# Editing a minibinder against the molybdopterin synthase catalytic subunit

The target was the molybdopterin synthase catalytic subunit from Gammaproteobacteria.

Target sequence: MHLTAEPLDLDALLAETEDETCGALVAFGGTVRLANAGKTVASMDYSAYGPLAARTMADIEAETLEAFDIRHCRMVHRTGRLVLGEVSVYIVVRGVHRAPAFAAAEHALEELKARVAVWKNETYSDGSQAYLEGTELARPERSRN

Starting binder sequence: DNPSEEEQKILLAAAKEFYEIHKKEGLKTAKELNKAAKELFKKYGIDSAKAFIKAYSKYEAQQ

Predicted structure:
């Protein structure tokens, strides 16, 4: 599973990737944080192109497994409304050794940011909104022309 | 908000066009996909990316 509206479960990902041959675990979590444009983020709503996004994430996992000497690569993105501090994405990599595991995790994250199309709607504490593109927060911009 | 019946028809038309653009051109990046979507938002008068993405995901699942 690559997309879910439910809170992400890192413990489940760690259990699903448990492997006695692996001496390295790398986990990345993207969290909803305060925006720095003079406004406090109240919530973040993530919308992804459902089946397309899921297939792209599966492709990235498979490509990362082929390109790096690792044993597991899993990524899950949360959809819907998140509040401050909630996790929007986890990437978990397991490998025999740490260097390939770190490299693979960074590669998978960069590929996710480049290839997995999402729309982010930030709602601020004053009730205003901004639409953002991509999987990471950017400076607020006009939501529409 | 839930789109009206007329808005649903507009969203479906845009979703079908987006599907055909992606199928024909093989858009590979988030930037390319979002650029194509923005052009359709302008063409069809769509003001909710969330509503469009929901309509597209439903349409694509049926193909």
């Amino acid at each position: 599973m690559h997309l879910t509206a439910e809170p992400l479960d890192l413990d489940a990902l760690l259990a699903e990737t448990e492997d006695e041959t692996c001496g390295a675990l790398v986990a990345f979590g993207g969290t909803v944080r305060l925006a720095n444009a003079g406004k406090t983020v109240a919530s973040m709503d993530y919308s992804a192109y459902g089946p397309l996004a899921a297939r792209t994430m599966a492709d990235i996992e498979a490509e990362t497994l082929e390109a790096f000497d690792i044993r597991h690569c899993r990524m899950v993105h949360r959809t819907g409304r998140l509040v401050l501090g909630e996790v929007s994405v986890y990437i978990v990599v397991r490998g025999v050794h740490r260097a390939p595991a770190f490299a693979a995790a960074e590669h998978a994250l960069e590929e996710l940011k480049a290839r997995v199309a999402v729309w982010k709607n930030e709602t601020y504490s004053d009730g205003s909104q901004a639409y953002l593109e991509g999987t990471e927060l950017a400076r607020p911009e006009r939501s529409r022309n | 908000d839930n789109p009206s019946e007329e808005e649903q028809k507009i969203l479906l038309a845009a979703a079908k066009e987006f599907y055909e653009i992606h199928k024909k051109e093989g858009l590979k990046t988030a930037k390319e996909l979002n650029k194509a979507a923005k052009e359709l938002f302008k063409k069809y008068g769509i003001d909710s990316a969330k509503a469009f993405i929901k309509a597209y995901s439903k349409y694509e699942a049926q193909q």

Every structure and binding effect described here was computed, not measured.

## Helices 2 and 3 against target A117, W119 and Y49

The first design changed the binder by two edits: L to Q at position 33 in helix 2, and A to P at position 49 in helix 3. L33 had rested against target L52 and A117, and A49 against target W119. What followed was a predicted enhancement of binding, and this design became the incumbent, the base for further edits.

Q33 kept the contact with target A117 but left L52, while P49 reached target Y131 as well as W119. Proline's ring often sits well against aromatic side chains, which may have helped, but neither edit was tested alone.

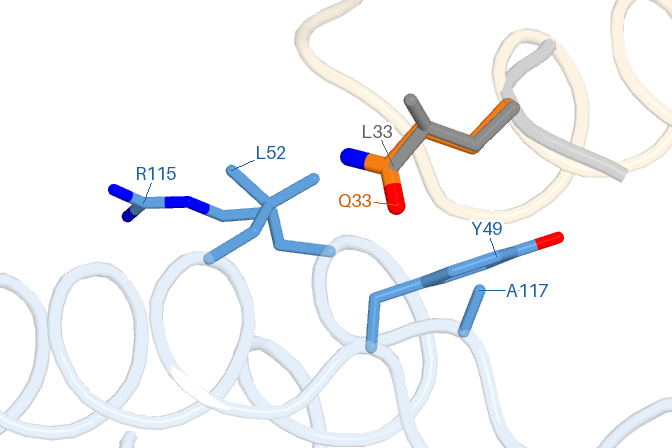
L to Q at binder position 33, with the old side chain in gray, the new one in orange and target Y49, L52, R115 and A117 in blue. Dashes in these pictures mark polar contacts in a single prediction; the description keeps to bonds found in a majority of the models.

The next edit was Y to A at position 56, where the helix 3 tyrosine had leaned on target Y49. Relative to the incumbent, it seemed to favor complex formation in the predictions, and it was carried forward.

A56 still touched target Y49. Elsewhere, binder Q33 gained a hydrogen bond to the backbone of target R115, while binder E60 lost its packing and hydrogen bond with target L52. Removing the bulky ring may have let the helices settle differently.

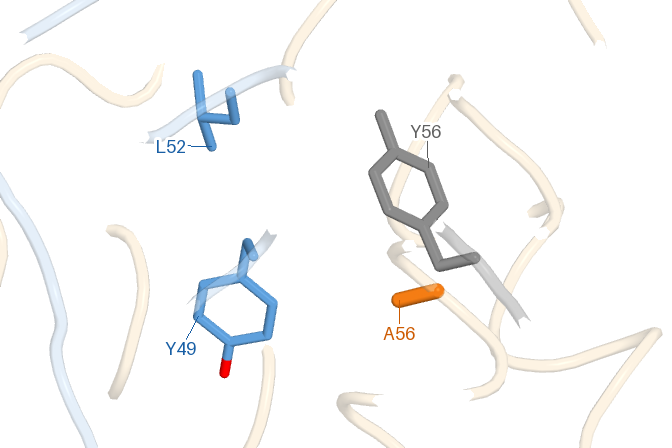
Y to A at binder position 56, with target Y49 and L52.

## The salt bridges and their neighbors

K to R at position 38 in helix 2 was paired with E to D at position 60 in helix 3. K38 had formed a salt bridge with target E133, while E60 had formed one with target R55 and touched P51. With these edits in the binder, predicted affinity held, and the incumbent stayed. R38 and D60 made the same contacts, suggesting that these bridges tolerated a change of shape when charge was preserved.

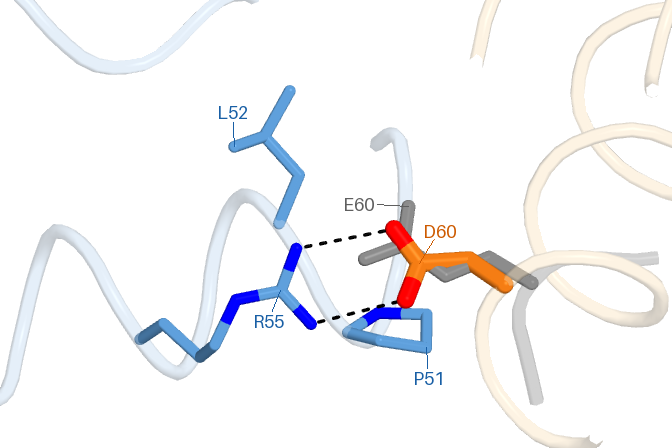
E to D at binder position 60, with target P51, L52 and R55.

Another design combined K to A at position 50 with F to L at position 52, both in helix 3. K50 had made a salt bridge with target D45, and F52 had lain against target Y49. Introducing the pair sharply lowered predicted affinity, and both edits were dropped.

The binder could no longer be placed reliably on the target. Losing the charge pair, the aromatic contact or both could have been responsible.

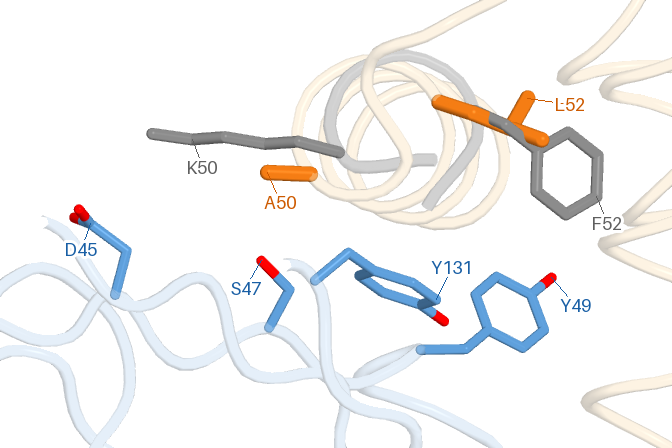
K to A at binder position 50 and F to L at position 52, with target D45, S47, Y49 and Y131.

## The periphery on helices 1 and 2

K to E at position 23 reversed the charge of a helix 1 residue that had no lasting contact with the target. This design's modelled grip was looser than before, so K23 was retained. E23 found no steady partner either, and the contacts did not explain the loss. Longer-range electrostatics or an effect on the helix itself might have contributed.

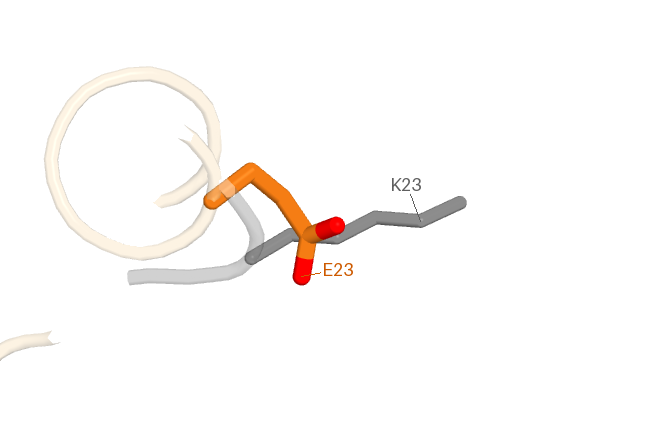
K to E at binder position 23, with no target residue near enough to draw.

K to R at position 24 in helix 1 came with A to V at position 36 in helix 2. Neither original residue had engaged the target consistently. The computed verdict was a binder likely on par with the incumbent, which remained in place. The new residues also lacked steady contacts, so their extra bulk probably had little to act on.

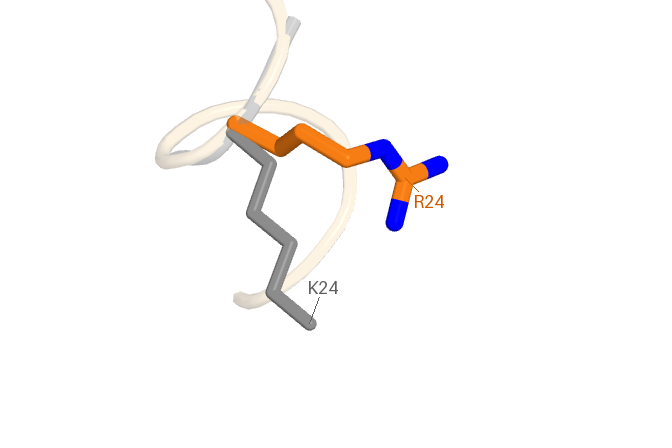
K to R at binder position 24, with no target residue near enough to draw.

## Around target W119 and E133

The binder was next changed by T to I at position 29 and P to Y at position 49. T29, in the loop before helix 2, had only grazed target A114 and R115, while P49 had sat against target W119. A severe impairment of predicted binding followed, and the design was set aside.

No dependable bound arrangement emerged. Tyrosine may have been too large for the proline's place, or isoleucine may have disturbed the start of helix 2, a location where threonine often stabilizes helices.

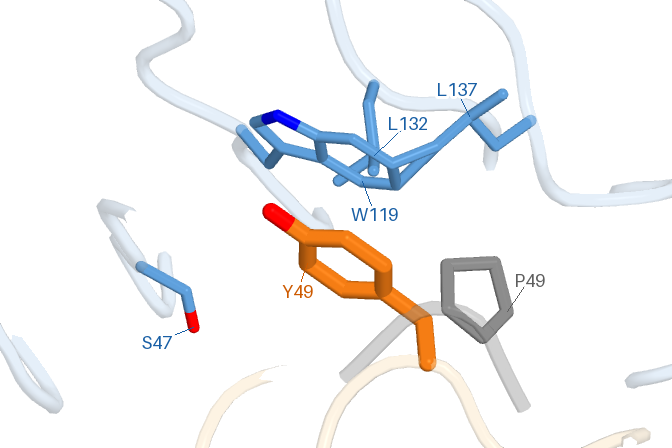
P to Y at binder position 49, with target S47, W119, L132 and L137.

K to W at position 38 and F to V at position 52 replaced the lysine that bridged to target E133 and the ring that met target Y49. Compared with the incumbent, the pair was predicted to strongly disfavor complex formation, and it was not kept.

The modelled complex was too uncertain to read contacts from. Tryptophan cannot form a salt bridge, and valine is shorter than phenylalanine and less suited to a helix. Both designs that removed binder F52 fared badly, hinting that its ring mattered, although each also removed a salt-bridging lysine.

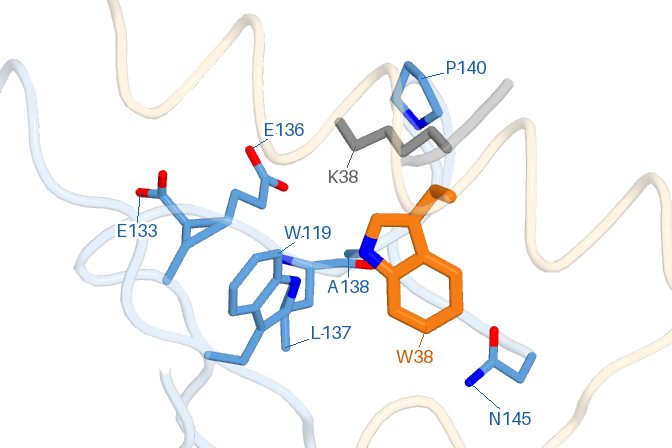
K to W at binder position 38, with target residues including W119, E133, E136 and L137.

N to E at position 34 altered a helix 2 residue that had nestled against target W119. When this edit went into the binder, predicted affinity fell steeply, so N34 stayed. E34 lay against target E133 instead, bringing negative charges together. Repulsion was the likely cause, perhaps compounded by the lost tryptophan contact. The same target glutamate that suited a positive side chain at binder position 38 appeared to penalize a negative one a helical turn away.

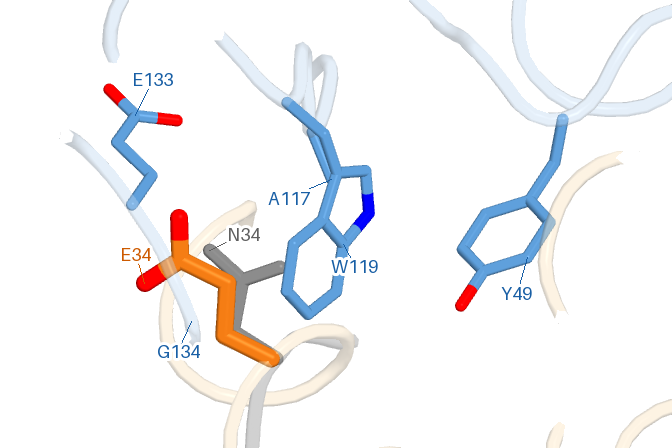
N to E at binder position 34, with target Y49, A117, W119, E133 and G134.

K to R at position 38 was then tried alone, at the lysine paired with target E133. Introducing it kept predicted affinity where it was, and the incumbent was unchanged. R38 formed the same salt bridge, so either positive side chain seemed adequate.

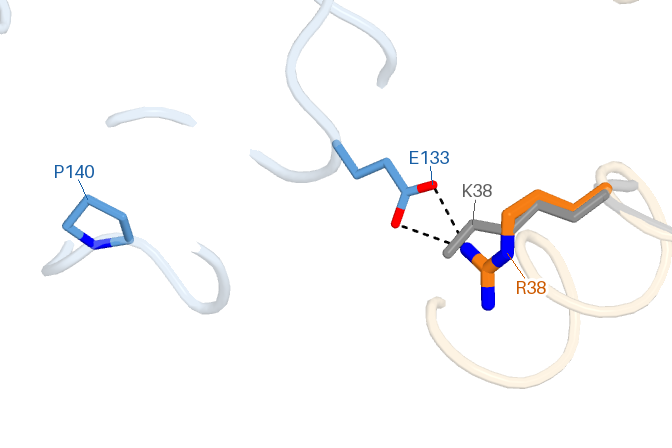
K to R at binder position 38, with target E133 and P140.

Farther along helix 2, K to E at position 42 replaced a residue with no regular target partner. The design's expected grip was no tighter or looser than before, and the edit was not adopted. E42 made no stable contact either. Unlike position 23, this site apparently tolerated a reversed charge, so a lack of contacts was not enough to foretell the outcome.

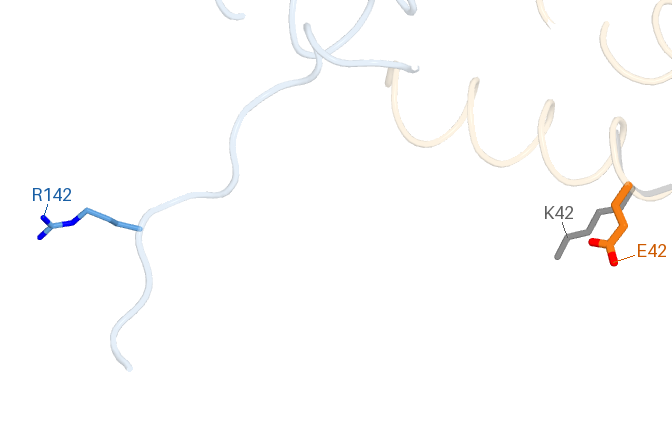
K to E at binder position 42, with target R142.

## Along the target's 47–52 and 114–117 stretches

F to Y at position 18 added a hydroxyl to a helix 1 ring that had pressed against target Y49 and L52. The prediction was a binder likely far looser than the incumbent, and F18 was kept.

Y18 still met target Y49 but lost L52, and new packing between binder K50 and target D45 did not compensate. A hydroxyl is costly to bury without a hydrogen-bond partner, and it may have shifted the ring away from the leucine.

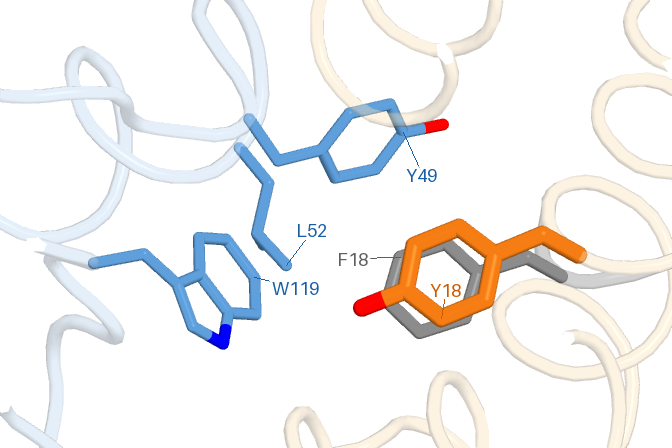
F to Y at binder position 18, with target Y49, L52 and W119.

The following design carried K to M at position 28 and S to T at position 57. Loop residue K28 had just brushed target R115, while S57 in helix 3 had hydrogen-bonded to the backbone of target A48 and G50. The predicted consequence was heavily impaired binding, and neither edit was retained.

No trustworthy placement on the target was found. Threonine's extra methyl group could have crowded the target backbone, but a contribution from methionine could not be excluded.

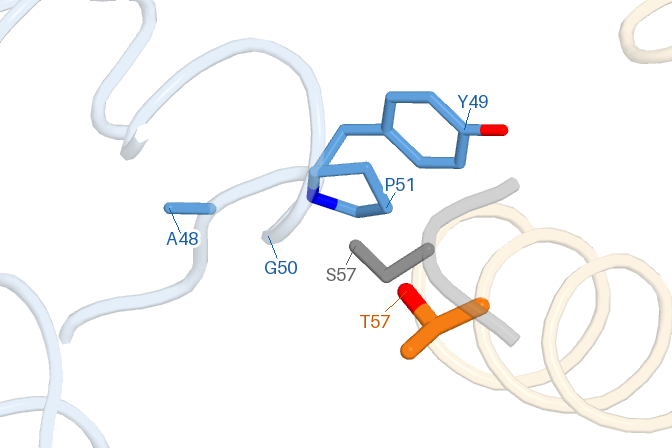
S to T at binder position 57, with target A48, Y49, G50 and P51.

A to L at position 30 enlarged a residue at the start of helix 2. A30 had made a backbone-to-backbone hydrogen bond with target A114 and fitted against R115 and A117. Relative to the incumbent, the edit seemed to strongly disfavor the modelled complex, and it was discarded.

The binder's position became uncertain. Backbones close enough to hydrogen-bond can leave little space for a side chain, so leucine probably did not fit.

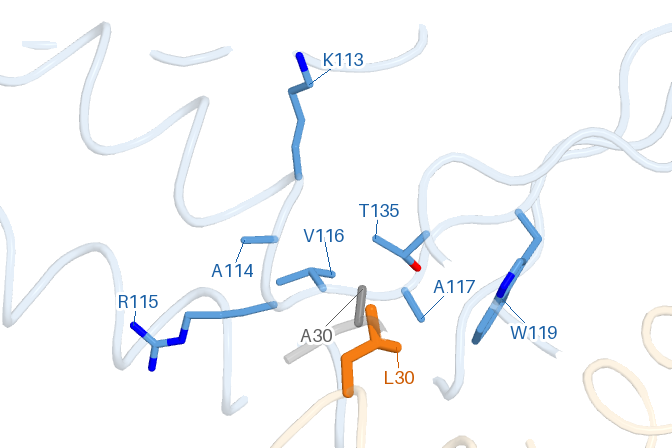
A to L at binder position 30, with target residues including A114, R115, V116 and A117.

K to R at position 38 returned alongside I to G at position 53. K38 had bridged to target E133, and I53 in helix 3 had spread across target S47, A48, Y49 and W119. With both edits in the binder, predicted affinity rose, and this design became the incumbent.

R38 kept the bridge, while G53 only skimmed target A48. Binder A37 and F52 now met target W119, binder F41 left it, and binder S57 lost its hydrogen bond to target G50. Because arginine alone had made no evident difference, glycine was the likelier source of the gain, at least in this pairing. Removing the side chain may have let neighboring residues close around the target's tryptophan.

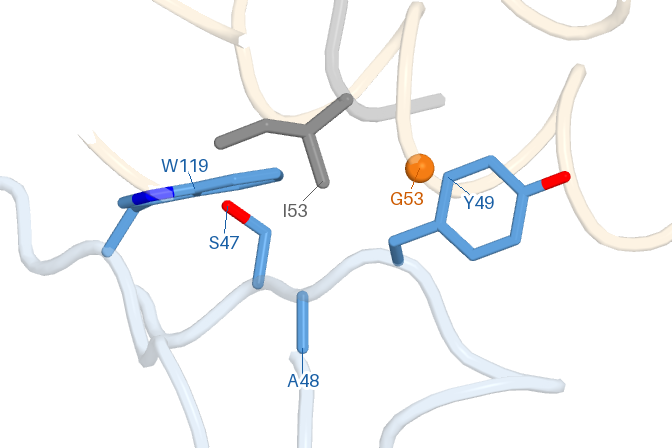
I to G at binder position 53, with target S47, A48, Y49 and W119.

K to W at position 28 put a large aromatic group in the loop where lysine had made glancing contact with target R115. This design's predicted grip was tighter than before, and it took over as the incumbent. W28 also did little more than graze that arginine, so the contacts left the gain unexplained.

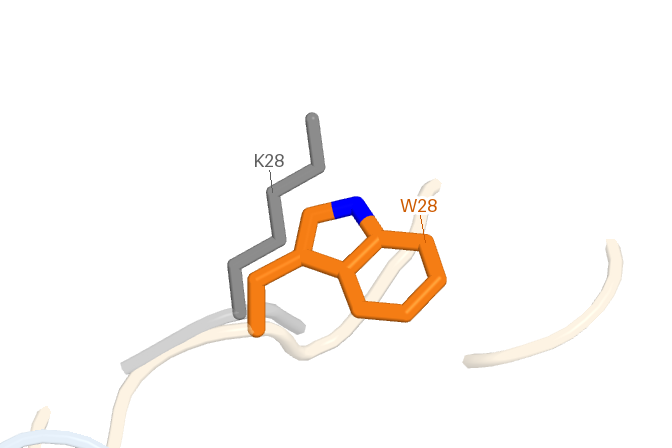
K to W at binder position 28, with no target residue near enough to draw.

## The interface as a whole

That design was the best overall, carrying Q33, P49, A56, R38, G53 and W28. It was predicted to bind far better than the starting binder, with a confidently modelled interface.

Final binder sequence: DNPSEEEQKILLAAAKEFYEIHKKEGLWTAKEQNKAARELFKKYGIDSPKAFGKAASKYEAQQ

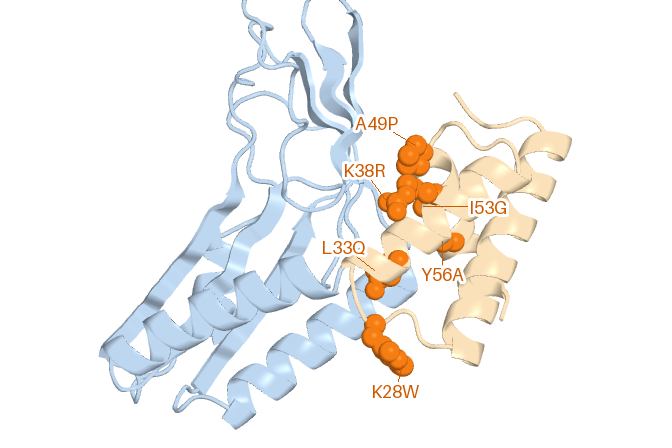
The whole final complex, with the target in pale blue, the binder in pale orange and side chains that differ from the start as orange spheres.

The predictions favored a binder fitted closely around target Y49 and W119. Binder F18 supplied a nonpolar ring against target Y49 and L52, and binder F52 spanned target Y49 and W119. Compact residues completed the surface: binder A37 and P49 against the tryptophan, and binder A30 against the target's 114–117 stretch. Small residues were also preferred at binder positions 53 and 56, although larger ones had made contacts there. Tryptophan was favored at position 28 for unclear reasons.

Among polar contacts, the favored design used neutral amides, with binder Q33 hydrogen-bonding to the backbone of target R115 and A117, and binder N34 to target W119. It matched target E133 with a positive residue at position 38, target D45 with lysine at 50, and target R55 with an acidic residue at 60.

On the binder, the predictions argued against a ring hydroxyl at position 18, leucine's bulk at 30, and glutamate at 34 or, less strongly, 23. Shrinking F52, removing the positive charge at 38 or 50, and enlarging T29, P49 or S57 also looked risky, though that evidence came only from paired edits.